The target is a DUF1858 domain-containing protein from Bacillota.

Target sequence: MTVTKQSVIGDVLDYNVDTAEFFFAIGMHCLGCPASRGETIEEACAVHGTDADELVAKINEFLAAKAAGKN

Starting nanobody, numbered sequentially along the chain: QVQLVETGGGLVQAGGSLRLSCAASGRTFSLLSMAWFRQAPGTEREFVALISLGGRTNYADSVKGRFVISRDNDKNMAYLQMNSLKSEDTAIYYCGAADYIYNIYSVTESDIDYWGQGTQVTVSS

This is the structural model for those sequences.
């Protein structure tokens, strides 16, 4: 999976639950609730004052490392 | 590029307390995992504590219950509160940062992407 600013947080979490670390890092408190799961990365970053491009880049770097077998 | 600067080291009596601080710059701090390592003369650098970007923590068994790692994302600071200090805690303490820690229960120095210069902690009896 390659994540974009338009990716829905629930879909990202369902693809790889360890991505939760990034959403907690920007200040999200509840990732399992319908409101959080239905937000795009861009929407969540706007609410929390975070650079969405930076977060997307970090998530994609993490997912690429996992695909290469990093544990 | 991340720059890390440790402060708060010094001389302290056994049983005492000390708080180390690590100031970070150069990248978004909230998106870094932060760690403390230490090195006594003639030994390898050893893991002390980790706080992940998502707020999870882990400690070396030798410090668990005595040391507390924390972070302040508004100030770009990580802290190590060291209580009940022993002479065995005498070492140079290094702040480290990583873009991501893949196993918080097995952290080694090769997991750390950025290092500070270190601060000396000396515990006298």
């Amino acid at each position: 999976m390659t994540v974009t600013k338009q990716s829905v947080i629930g879909d990202v979490l369902d693809y790889n639950v360890d991505t939760a670390e990034f959403f907690f890092a920007i200040g999200m408190h509840c990732l399992g609730c319908p409101a959080s799961r239905g937000e795009t990365i861009e929407e969540a970053c706007a609410v929390h004052g975070t650079d969405a491009d930076e977060l997307v880049a970090k998530i994609n770097e993490f997912l690429a490392a996992k695909a290469a077998g990093k544990n | 590029q991340v720059q890390l600067v440790e402060t708060g080291g010094g001389l302290v009596q056994a049983g005492g307390s000390l708080r180390l601080s690590c100031a970070a710059s150069g990248r978004t701090f909230s998106l870094l995992s932060m760690a403390w390592f230490r090195q006594a003369p003639g030994t390898e650098r050893e893991f002390v504590a980790l706080i992940s970007l998502g707020g999870r923590t882990n400690y070396a068994d030798s410090v668990k219950g005595r040391f507390v790692i924390s972070r302040d994302n508004d100030k770009n600071m990580a802290y190590l509160q060291m209580n009940s200090l022993k002479s065995e805690d005498t070492a140079i303490y290094y702040c480290g940062a990583a873009d991501y820690i893949y196993n918080i229960y097995s952290v080694t120095e090769s997991d750390i992407d950025y290092w500070g210069q270190g601060t000396q902690v000396t515990v006298s009896s």

Every structure and binding outcome here is a computer prediction, and none has been measured in an experiment.

## Design 1: G54T/Y100W

How does the G54T/Y100W variant bind compared with the starting nanobody? It is predicted to bind more weakly. Originally, the backbone of G54 in the binder's CDR2 loop hydrogen-bonds to target E21. Y100 in CDR3 rests against target E21, F22 and F62 and hydrogen-bonds to the backbone of D18. With both enlarged, the nanobody cannot be placed reliably. Crowding is plausible, but either mutation could be responsible. The start remains the running best.

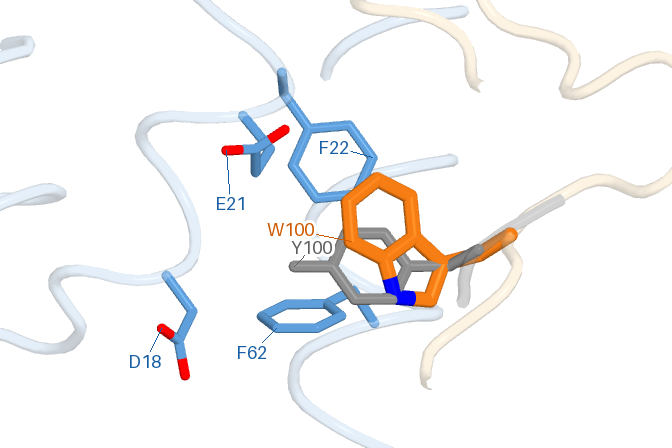
Y100W beside target D18, E21, F22 and F62, with the old side chain gray, the new one orange and target residues blue. These views use one predicted model apiece and draw its polar contacts as dashes; the text follows the consensus of the predictions, so the two can differ.

## Design 2: L53F/Y102L

Will L53F/Y102L let the binder engage the target more strongly? No, the prediction is less strongly. L53 in CDR2 lies against target E21, F22 and A25, while Y102 in CDR3 covers target F62, A65, K70 and N71. The variant has no dependable placement. A ring may be too bulky at the first site, or leucine too small at the second, and neither is kept.

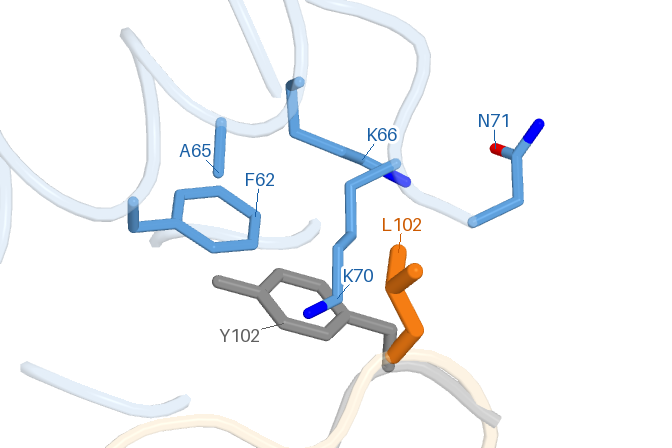
Y102L laid onto the earlier design's pose, near target F62, A65, K66, K70 and N71.

## Design 3: Y100F

Is binding diminished in the Y100F variant? No, predicted binding is enhanced. Removing the hydroxyl costs the hydrogen bond to the backbone of target D18, but the ring still meets E21, F22 and F62. A partly buried hydroxyl must give up water, and this bond may not have repaid that cost. Y100F is carried forward.

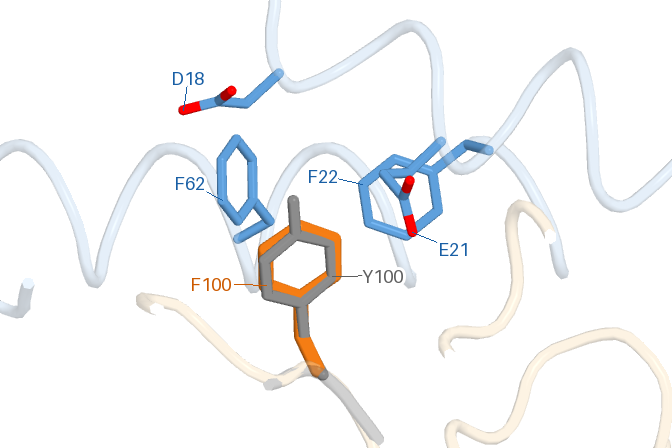
Y100F with target D18, E21, F22 and F62.

## Design 4: R56K

Does R56K improve or worsen binding? Neither; it looks neutral in the prediction. R56 in CDR2 forms a salt bridge with target E21, whereas lysine keeps the positive charge but only grazes that residue. The bridge itself therefore seems to contribute little. The running best retains arginine.

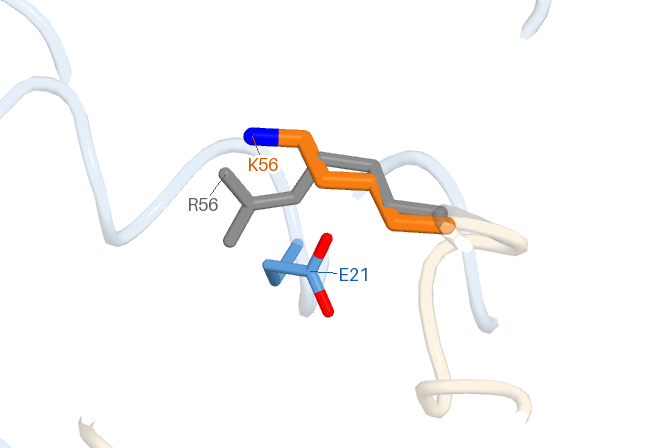
R56K next to target E21.

## Design 5: S30K

How does the S30K variant bind compared with the running best? It is predicted to bind far more tightly. Serine at this CDR1 position only brushes target A25. Lysine stretches along target I26 and T50 and hydrogen-bonds to T50 and the backbone of H48. Its long carbon chain and terminal amine appear to suit a patch that serine cannot reach. S30K joins Y100F in the running best.

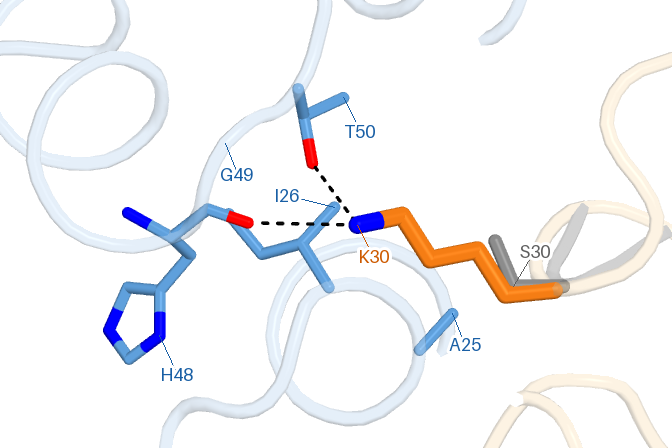
S30K among target A25, I26, H48, G49 and T50.

## Design 6: Y102L

Will Y102L on its own strengthen engagement with the target? No, the modelled binding is weaker. Tyrosine spans target F62, A65, K66, K70 and N71, and leucine gives up K70 and N71. Binder F100 also shifts from target E21 and F22 to E61 and A65, while binder R56 settles against target E21. The broad tyrosine ring may help hold CDR3 in position, and it stays.

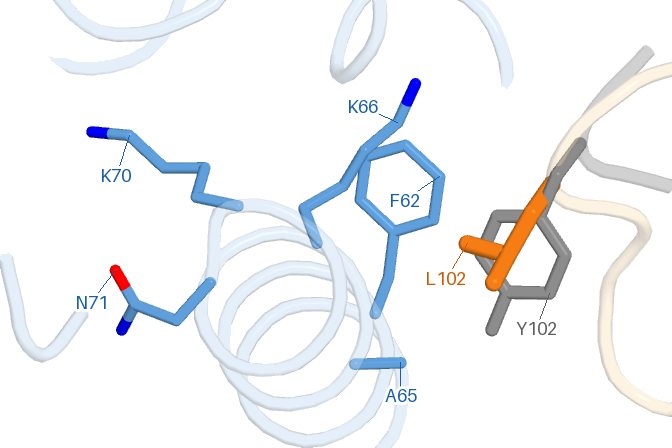
Y102L with target F62, A65, K66, K70 and N71.

## Design 7: L31F/L53R

Is binding diminished in the L31F/L53R variant? Yes, it is predicted to be greatly diminished. L31 in CDR1 sits against target E54 and K58, and L53 against target E21, F22 and A25. The variant finds no convincing arrangement on the target. Arginine might pair with E21, but it also brings charge to nonpolar F22 and A25, and phenylalanine may overfill the other site. The effects cannot be separated, and both mutations are dropped.

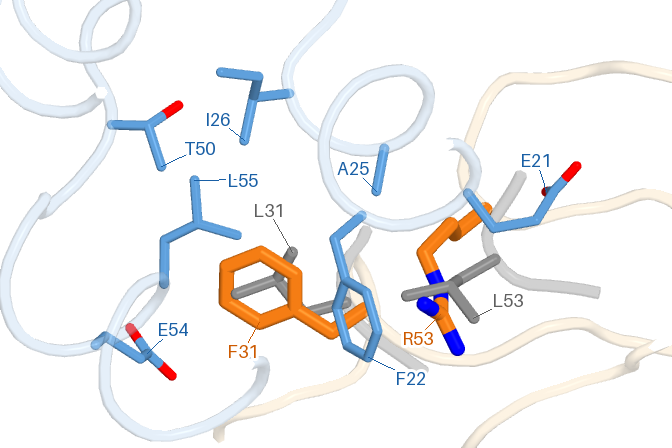
L31F/L53R with target E21, F22, A25, I26, T50, E54 and L55.

## Design 8: T28E/L53I

Can you tell whether T28E/L53I improves or worsens binding? It worsens predicted binding sharply. T28 in CDR1 hydrogen-bonds to target E54, so glutamate would bring two negative charges together. Isoleucine branches closer to the backbone than leucine and may fit differently against target E21, F22 and A25. The modelled complex is too uncertain to confirm either idea, and the running best stands.

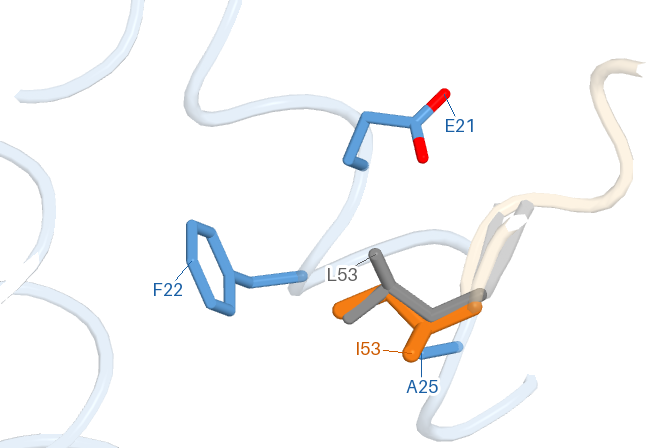
L53I beside target E21, F22 and A25.

## Design 9: R27M/R56A

How does the R27M/R56A variant compare with the running best? It is expected to bind much more weakly. R27 in CDR1 lies near the like charge of target K58, and methionine makes no lasting contact. R56 by now only skims target E21, as does alanine. These contacts do not explain so large a loss. Neither mutation is adopted.

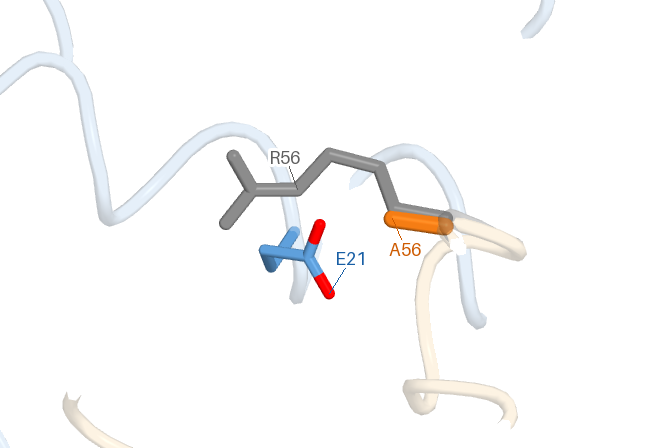
R56A next to target E21.

## Design 10: F100T

Will F100T let the binder hold the target more strongly? No, far less strongly, by the prediction. The ring's contacts with target E21, F22 and F62 give way to a hydrogen bond with E61. Binder D99 loses its salt bridge to target K58, and Y102 loses target K66 and N71, although R56 gains contact with target E21. A small polar residue apparently cannot replace a ring that supports the surrounding loop. F100 stays.

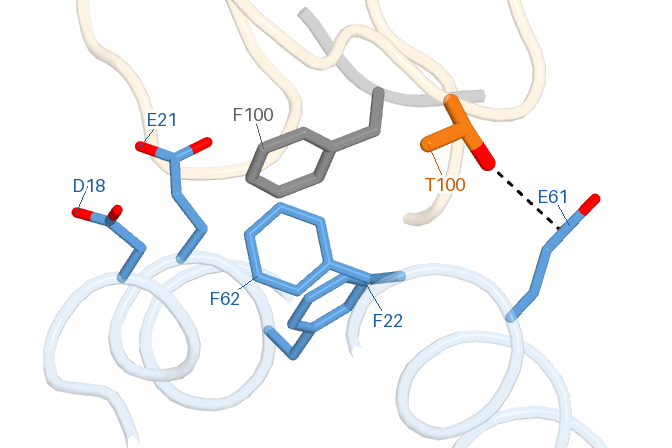
F100T with target D18, E21, F22, E61 and F62.

## Design 11: T28N

Is binding diminished in the T28N variant? Yes, computed binding is diminished. Threonine hydrogen-bonds to target E54, which asparagine hardly contacts. Nearby, binder K30 loses its contact with target I26 and its bond to the H48 backbone. This suggests that threonine, which is retained, also helps position CDR1.

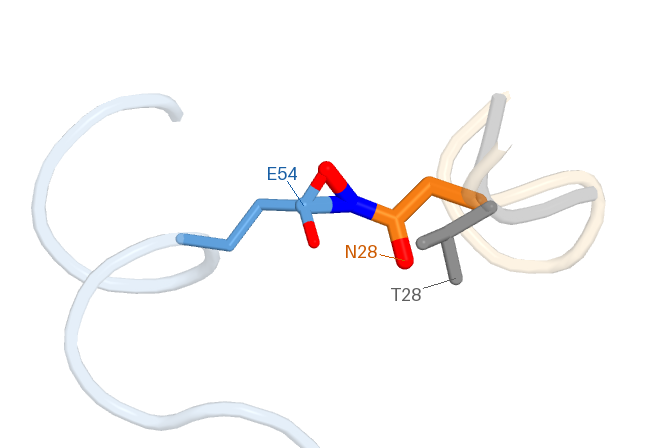
T28N beside target E54.

## Design 12: R27G/L53M

Does R27G/L53M improve or worsen binding? It improves the predicted binding. Glycine makes no persistent target contact, but it removes the positive charge near target K58. Methionine meets target E21, F22 and A25, just as leucine does, and binder L31 gains a contact with target L55.

Reduced repulsion, a freer CDR1 backbone or methionine's adaptable shape could each help, so neither mutation can take the credit. Removing the charge is no guarantee, since R27M/R56A also removes it. Both R27G and L53M enter the running best.

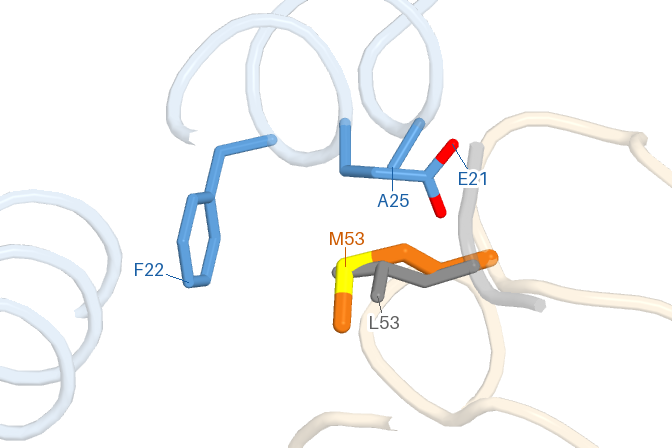
L53M with target E21, F22 and A25.

## Design 13: K30D

How does the K30D variant bind relative to the running best? It is predicted to bind far more weakly. Lysine's contacts with target I26, H48 and T50 disappear, leaving aspartate in faint contact with A25. Like the original serine, it seems too short, and it has no amine to donate those hydrogen bonds. K30 is kept.

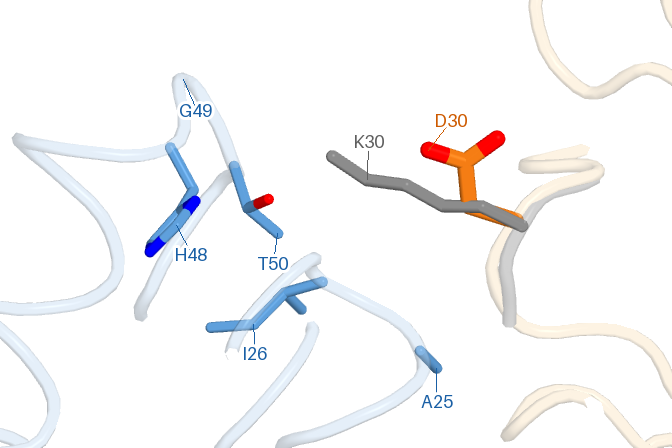
K30D among target A25, I26, H48, G49 and T50.

## Design 14: G54K

Will G54K make the binder engage more strongly? No, modelled binding is much weaker. A lysine near target E21 might seem attractive, but glycine already bonds to E21 through its backbone, and the variant yields no trustworthy placement. The loop may need glycine's flexibility or lack room for a side chain. The mutation is discarded.

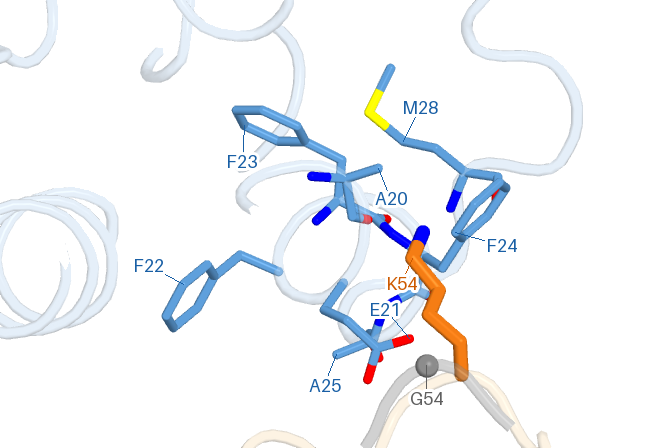
G54K laid onto the earlier design's pose, near target residues including E21, F24, A25 and M28.

## Design 15: L31I/M53L

Is binding diminished in the L31I/M53L variant? Yes, the predicted loss is large. L31 nestles against target E54, L55 and K58, and M53 against target E21, F22 and A25; the variant's contacts are uncertain. Earlier designs accommodate leucine at binder position 53, so suspicion leans toward isoleucine's branching at 31, though that change is not isolated. The running best is unchanged.

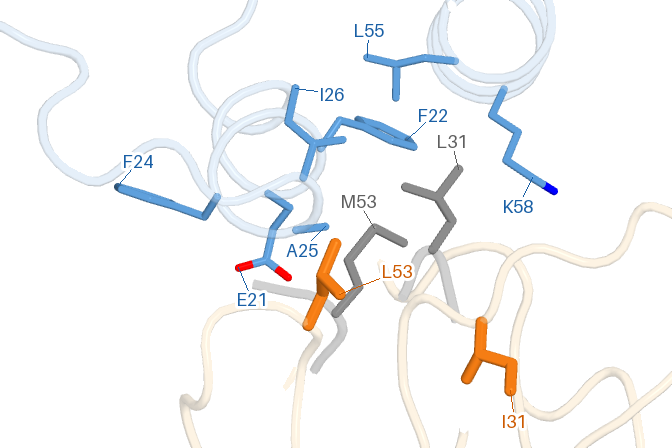
L31I/M53L laid onto the earlier design's pose, with target residues including E21, F22, A25, L55 and K58.

## Design 16: G54H

Can you tell whether G54H improves or worsens binding? It greatly worsens binding in the prediction. The glycine whose backbone bonds to target E21 gives way to a bulky ring, and the binder's position becomes unclear. Together with G54K, and less directly G54T/Y100W, this suggests little tolerance for a side chain here. Glycine stays.

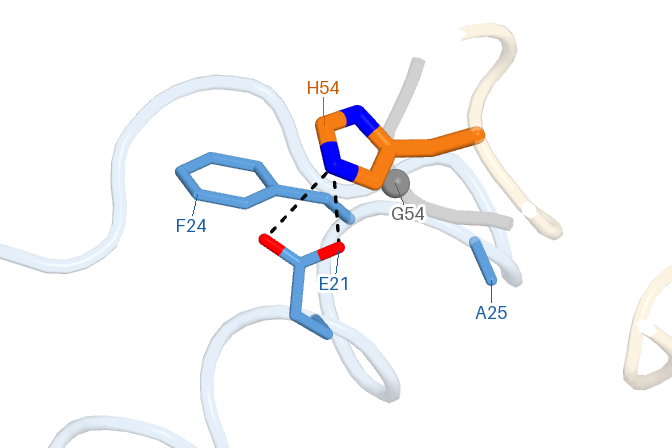
G54H with target E21, F24 and A25.

## What the target wants

The best design overall is design 12, which carries R27G/S30K/L53M/Y100F. It is predicted to bind far better than the start, with moderate confidence in its interface.

Final sequence: QVQLVETGGGLVQAGGSLRLSCAASGGTFKLLSMAWFRQAPGTEREFVALISMGGRTNYADSVKGRFVISRDNDKNMAYLQMNSLKSEDTAIYYCGAADFIYNIYSVTESDIDYWGQGTQVTVSS

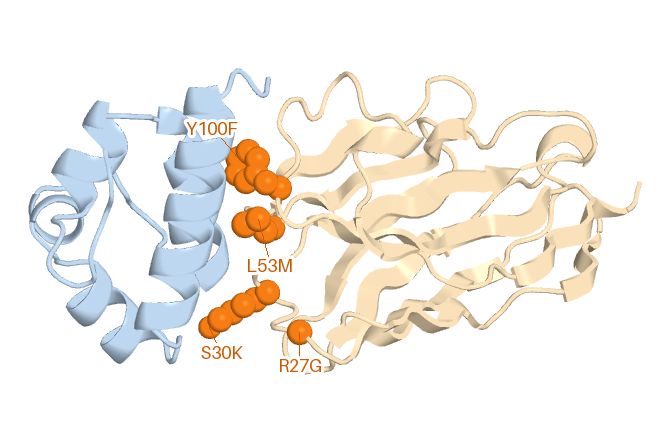
The final complex, with the target pale blue, the binder pale orange and the side chains that differ from the start as orange spheres.

In CDR1, the predictions favor a long hydrogen-bond donor at position 30, where lysine reaches target I26, H48 and T50 and gives the largest gain. Beside it, they favor T28 bonding to target E54, and nonpolar L31 against target E54, L55 and K58.

In CDR2, they favor a flexible nonpolar residue at 53 over target F22 and A25, with methionine doing best in company with G27. Binder S52 and the backbone of G54 supply hydrogen bonds to target E21.

In CDR3, they favor aromatic rings: F100 against target F22 and F62, and Y102 extending from F62 to K70 and N71. Binder D99 adds a salt bridge to target K58.

The predictions argue against short residues at binder position 30, asparagine at 28, side chains at 54, threonine at 100 and leucine at 102. Replacing L31, or using glutamate at 28, alanine at 56, or phenylalanine, arginine or isoleucine at 53, also looks risky, although that evidence comes only from paired mutations.